The target is a DUF3791 domain-containing protein from Bacillota.

Target sequence: MNKKSEIVFMQVRLLRLASEEWHMPIQKVNILFDQYGILKFIEDCYDVFHMEGDYAVFDEIKTLLKNKGVDVSAEII

Starting nanobody, numbered sequentially: QVQLVESGGGLVQAGASLRLSCAASGSISGPDYDVLGWYRQAPGKQRELVAAIFSPRPRTNYADSVKGRFTISRDRAKNMVYLQMNSLKPEDTAVYYCNFSSLDGGKSSSSWGQGTQVTVSS

Co-folded model of the target and the binder:
């Protein structure tokens, strides 16, 4: 099966999870994830992140962004 | 740039133990996030993840085929990652690779070692 398609599906699922939880348009989430290298990192670590599952990876993304001083919890578009 | 060198492979009988080591020549701490992993590739098969250890929130994850037999660990002071392999089986025969993947300053990078051969005879 095509691993590149699986990677894209995971990236999209994580973008959607973030968009829904943060009440942020998905285009803005995409810009944010790209700015912090998150999309490429999901690609580079797909084998590991696939094993972890979407919610666990999203928790790591939230922690990473919080540690970088990014406050998404109150962000309304 | 992080450079990785694996060691500790060899020829052993089924049921034996081996400990693989992965030495990093640069810093493997300090990025925003990193994942250190052991992968393996048997002849004619795709490379597969065996075990991973995460930072800064430490946790481990294992392929189902090695759970309970293999243990990944990290010594940050020595820049070392280990794979303790117990109860080895012929199907564990493969070249084992260490990988360091990191996210730092918005940039993702991934480095691989050269591999170390593990052969398990029946």
């Amino acid at each position: 099966m095509n691993k590149k398609s699986e990677i894209v599906f995971m990236q999209v699922r994580l973008l959607r999870l973030a968009s829904e939880e943060w009440h942020m348009p998905i285009q803005k989430v995409n810009i944010l994830f790209d700015q912090y290298g998150i999309l490429k990192f999901i690609e580079d670590c797909y084998d590991v992140f696939h094993m972890e599952g979407d919610y666990a990876v999203f928790d790591e993304i939230k922690t990473l962004l919080k540690n970088k001083g990014v406050d998404v919890s109150a962000e309304i578009i | 740039q992080v450079q990785l060198v694996e060691s500790g492979g060899g020829l052993v009988q089924a049921g034996a133990s081996l400990r693989l080591s992965c030495a990093a020549s640069g810093s493997i701490s300090g990025p925003d996030y990193d994942v250190l992993g052991w992968y393996r590739q048997a002849p004619g098969k795709q490379r597969e993840l065996v075990a991973a250890i995460f930072s800064p929130r430490p946790r481990t994850n294992y392929a189902d085929s090695v759970k309970g037999r293999f243990t990944i660990s990290r010594d940050r002071a020595k820049n070392m990652v280990y794979l303790q392999m117990n109860s080895l089986k012929p199907e564990d025969t493969a070249v084992y690779y260490c990988n360091f993947s990191s996210l730092d300053g918005g940039k993702s990078s991934s480095s691989w070692g050269q591999g170390t051969q593990v052969t398990v005879s029946s």

All structures and outcomes described here are model predictions, not experimental measurements.

## Step 1: positions 54 and 101

The predicted consequence of the binder swaps F54R and S101V is stronger binding. In CDR2, F54 lies against target V48 and E52, whereas R54 forms a salt bridge with E52. In CDR3, S101 only grazes target F41, D44 and C45, while valine packs against all three. Charge pairing, closer packing or both may contribute, and both swaps are kept.

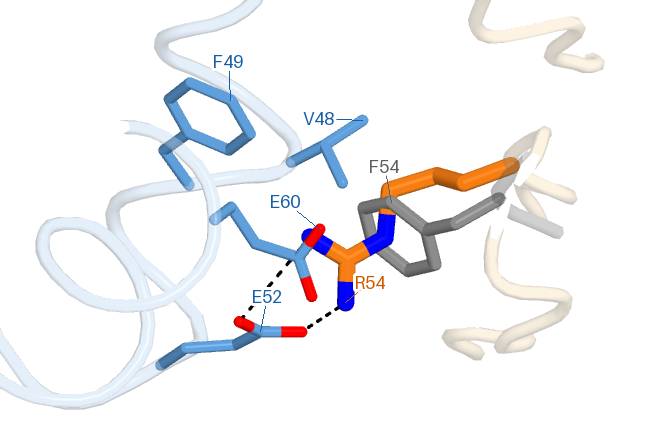
F54R near target V48, F49, E52 and E60, with the old side chain gray, the new one orange and target residues blue. The close-ups each come from a single predicted structure, whose polar contacts are dashed; a bond that most other predictions lack is treated as absent in the text.

## Step 2: positions 54 and 101

In the model, R54L with V101R appears to compromise binding severely. L54 trades the salt bridge to target E52 for nonpolar contact with V48. R101 hydrogen-bonds to the backbone of target D44 but loses F41. Either loss could be responsible, and the pair is discarded.

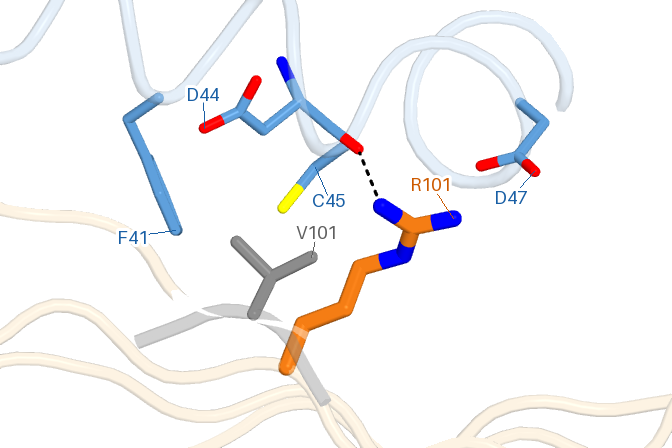
V101R beside target F41, D44 and C45.

## Step 3: positions 54 and 101

The expected effect of R54L with V101K on affinity is strongly detrimental. L54 reaches target V48 and F49 but again gives up E52, and K101 keeps target D44 and C45 without F41. Neither long, positive residue forms a salt bridge with D44, so its charge may go uncompensated, though the shared leucine could equally be the cause. Neither swap is kept.

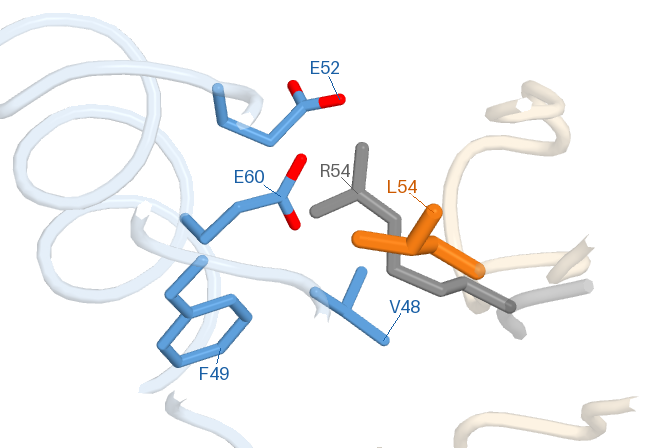
R54L near target V48, F49 and E52.

## Step 4: positions 103 and 106

Together, L103F and G106F in CDR3 are predicted to preserve binding. F103 retains leucine's contacts with target G37, F41 and L64 and adds I38. F106 replaces glycine's backbone hydrogen bond to target G37 with packing against Y36 and K68. The added aromatic surface brings no evident advantage and is not adopted.

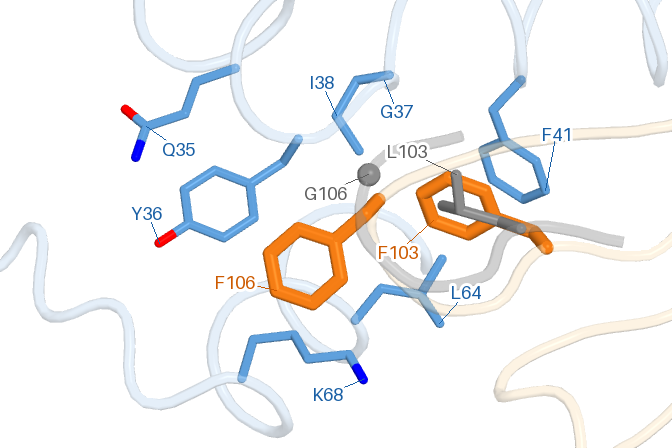
L103F and G106F among target Y36, G37, I38, F41, L64 and K68.

## Step 5: position 108

S108G appears to weaken modelled binding greatly and is rejected. This CDR3 serine packs against target K40 and F41, hydrogen-bonds to D44 and makes a backbone hydrogen bond to K40. Glycine merely brushes K40 and D44. Losing the hydroxyl, and perhaps loosening the loop, probably explains the cost.

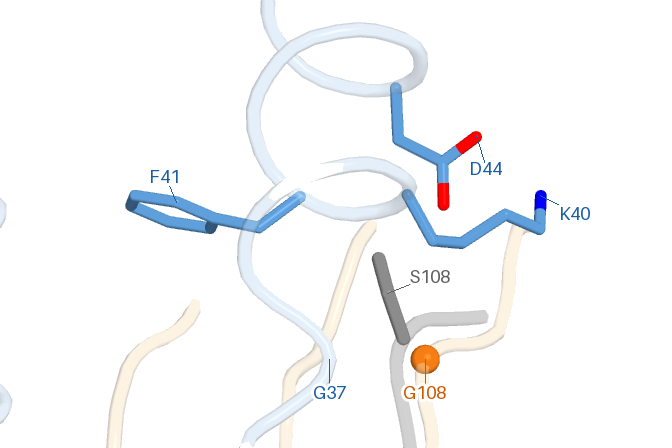
S108G beside target K40, F41 and D44.

## Step 6: positions 57 and 108

The predicted effect of R57G with S108R is a large loss of affinity. In CDR2, glycine removes R57's salt bridges to target D59 and E60 and its contact with T63. R108 forms a salt bridge with target D44 but loses K40 and F41. The new charge pair apparently cannot offset these combined losses, and both swaps are dropped.

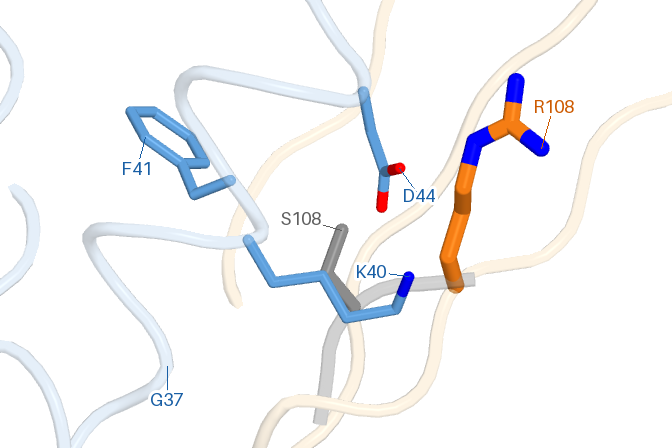
S108R near target K40, F41 and D44.

## Step 7: positions 61 and 101

N61L with V101Y leaves predicted binding about the same. In CDR2, N61 touches target M51 and hydrogen-bonds to E52, whereas leucine only packs against E52. Y101 loses target F41 but keeps C45 and hydrogen-bonds to D44. A large residue can therefore fit at 101, at least in this pairing. The best design so far is unchanged.

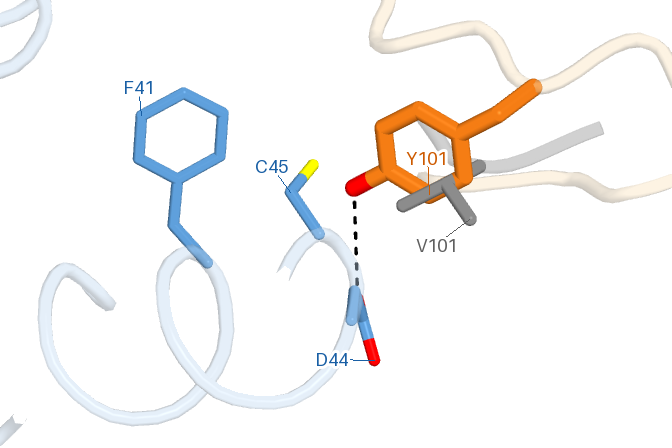
V101Y beside target F41, D44 and C45.

## Step 8: positions 54 and 108

In the model, R54K with S108L appears to compromise binding heavily. K54 keeps the salt bridge to target E52 and adds one to E60, but binder R57, R59 and N61 each lose a polar link to one of those glutamates. L108 packs against target K40, F41 and D44 without serine's hydrogen bonds. Those missing bonds are a plausible cause, although the lysine may contribute. Both swaps are discarded.

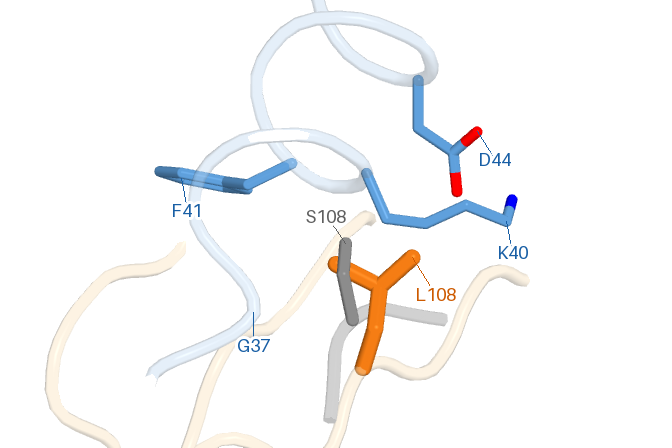
S108L against target K40, F41 and D44.

## Step 9: position 106

The expected effect of G106L on affinity is detrimental, and glycine stays. Leucine packs against target Y36 in place of the backbone hydrogen bond to G37, and binder V101 loses target F41. F106 gives up the same bond in step 4 without a net penalty, so the bond alone is an incomplete explanation.

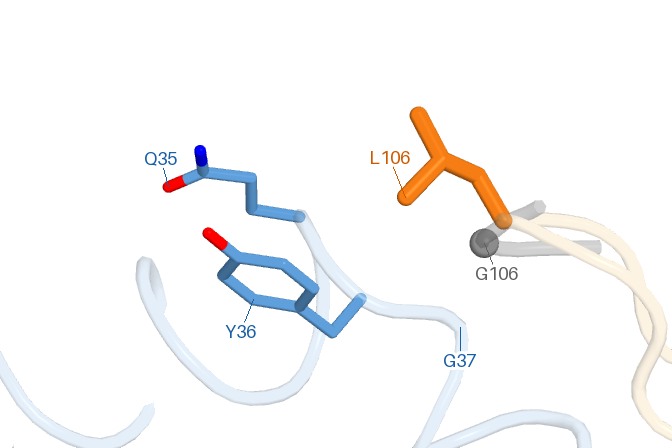
G106L near target Y36 and G37.

## Step 10: positions 54 and 103

The predicted consequence of R54N with L103I is weaker binding. N54 reduces the salt bridge with target E52 to a hydrogen bond, and I103 keeps leucine's contacts with target G37, F41 and L64. Binder S108 also loses its backbone bond to target K40. The shorter polar residue or isoleucine's different branching could be responsible, and neither is kept.

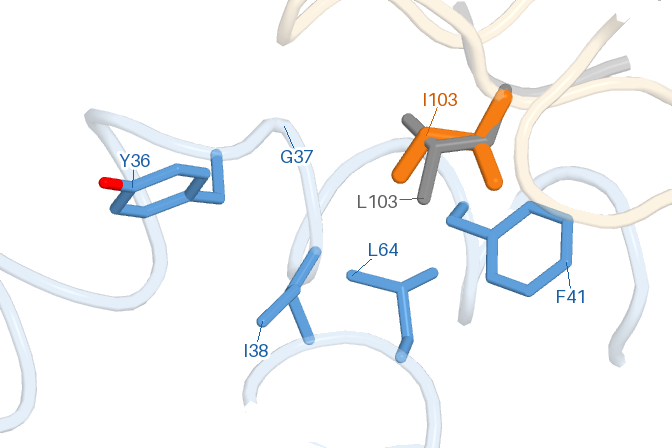
L103I against target G37, F41 and L64.

## Step 11: position 106

G106S appears neutral for modelled binding and is not adopted. Like leucine, serine exchanges the backbone bond to target G37 for contact with Y36, and binder V101 again loses target F41. The contacts do not explain why serine fares better than leucine.

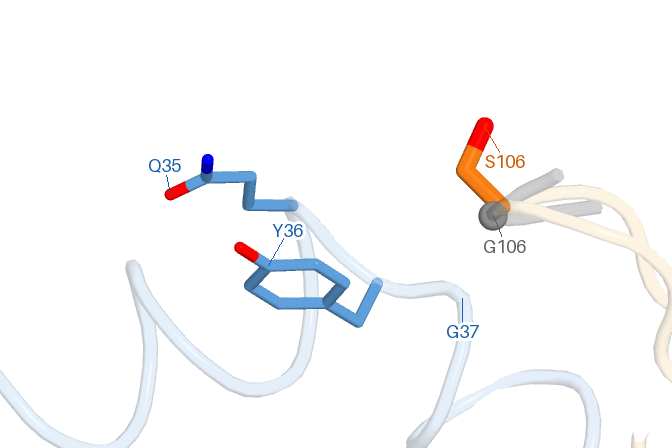
G106S near target Y36 and G37.

## Step 12: positions 104 and 109

The expected effect of D104Y with S109T, both in CDR3, is beneficial, and both are carried forward. Neither residue at 104 contacts the target consistently, and both serine and threonine at 109 only graze target D44. Direct contacts therefore do not account for the gain. Removing a negative charge from a binder facing an acidic surface might help, as might a change in loop shape.

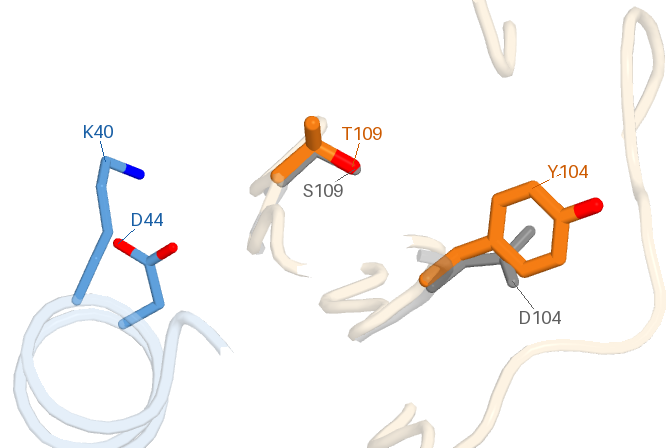
D104Y and S109T, shown with target K40 and D44.

## Step 13: positions 33 and 101

Y33F with V101S is predicted to preserve binding. In CDR1, F33 keeps tyrosine's packing against target F41, E60 and L64 and adds F49, but cannot hydrogen-bond to E60. S101 returns to a marginal contact with target F41, D44 and C45. Neither the tyrosine hydroxyl nor the valine seems indispensable, although the swaps may offset each other. The best design so far retains both Y33 and V101.

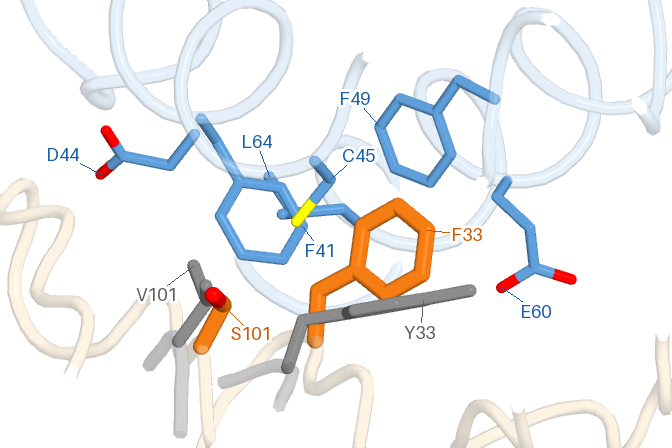
Y33F and V101S among target F41, D44, C45, F49, E60 and L64.

## Step 14: position 59

In the model, R59F in CDR2 appears neutral for binding. Phenylalanine packs against target E60 where arginine forms a salt bridge. Binder R57 regains its own bridge to E60, lost in step 12, which suggests that the neighbouring arginines can cover for one another. R59 stays.

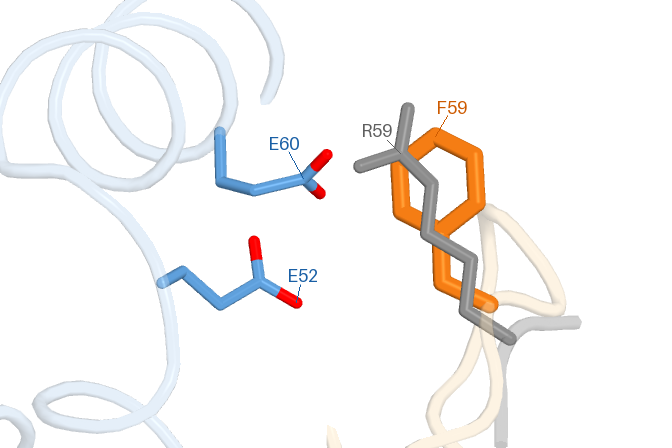
R59F near target E52 and E60.

## Step 15: position 108

The expected effect of S108G, now tested on the design from step 12, is strongly detrimental, and it is rejected. Glycine loses the hydrogen bonds to target K40 and D44 and the packing against F41. As in step 5, binder Y33 also loses its hydrogen bond to target E60, suggesting that the serine helps seat the wider interface.

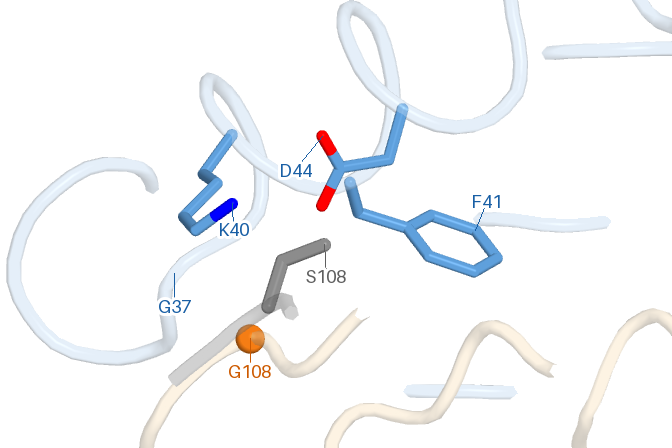
S108G beside target K40, F41 and D44.

## Step 16: position 33

The predicted consequence of Y33S is stronger binding, and the swap is kept. Serine retains contact with target F41 and the hydrogen bond to E60, while giving up the ring's packing against E60 and L64. Binder D32 now reaches target L64, and binder V35 gains target V48 and F49. The smaller side chain probably lets CDR1 settle closer.

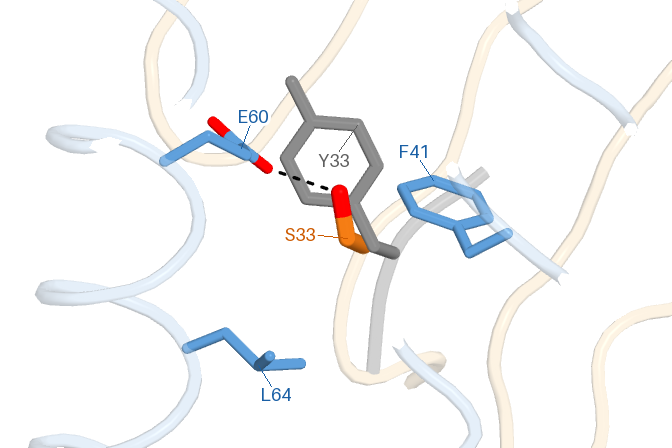
Y33S near target F41, E60 and L64.

## Step 17: position 54

R54H appears to leave modelled binding about the same. By now, R54 forms salt bridges with target E52 and E60 and hydrogen-bonds to the backbone of A56. Histidine only packs against and hydrogen-bonds to E52, but binder R57 and R59 both gain bridges to target E60, which may compensate. R54 stays.

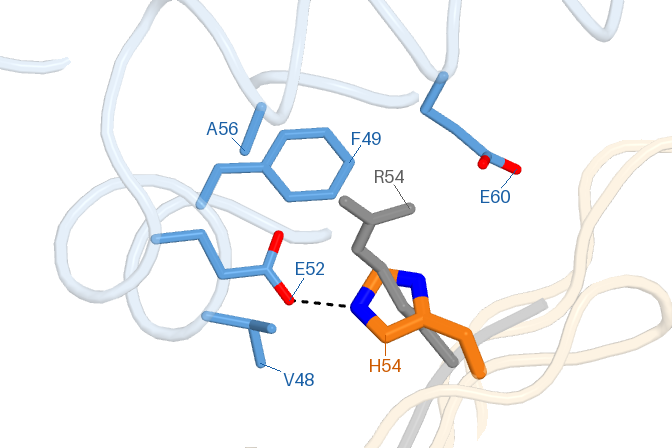
R54H near target E52, A56 and E60.

## The best design and the target's preferences

The best design overall comes from step 16 and carries Y33S, F54R, S101V, D104Y and S109T. Its interface is modelled with confidence, and it is predicted to bind far better than the starting nanobody.

Final sequence: QVQLVESGGGLVQAGASLRLSCAASGSISGPDSDVLGWYRQAPGKQRELVAAIRSPRPRTNYADSVKGRFTISRDRAKNMVYLQMNSLKPEDTAVYYCNFVSLYGGKSTSSWGQGTQVTVSS

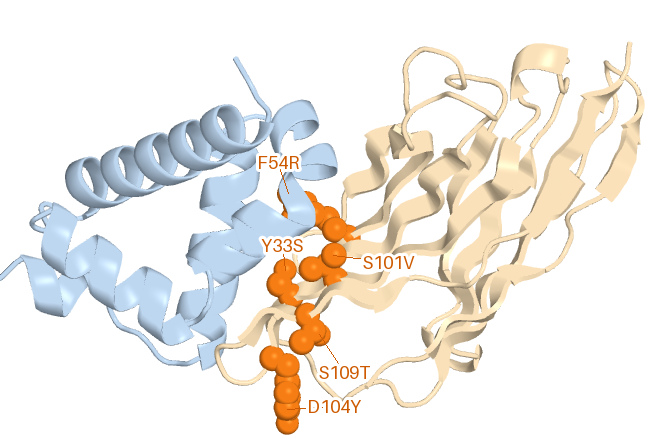
The final complex, with the target pale blue, the binder pale orange and the side chains that differ from the start as orange spheres.

The predictions favor small hydroxyl side chains at two binder positions: S108, which bonds to target D44 beside K40 and F41, and S33, which bonds to target E60. Opposite the acidic E52 and E60, they favor a CDR2 rich in hydrogen-bond donors and positive charge, supplied by R54, R57, R59 and N61, although R54 or R59 can individually be replaced by histidine or phenylalanine, respectively.

Binder V35, L49, A52, V101 and L103 provide nonpolar cover for target F41, C45, V48, F49 and L64. Binder D32 pairs with target K68, and framework Y39 bonds to target D47. Y104 and T109 are favored as a pair, for reasons that remain unclear.

The clearest swaps to avoid are glycine at 108 and leucine at 106. The predictions also disfavor, though only in paired swaps, bulky residues at 108, positive residues at 101, isoleucine at 103, glycine at 57, and leucine, asparagine or lysine at 54.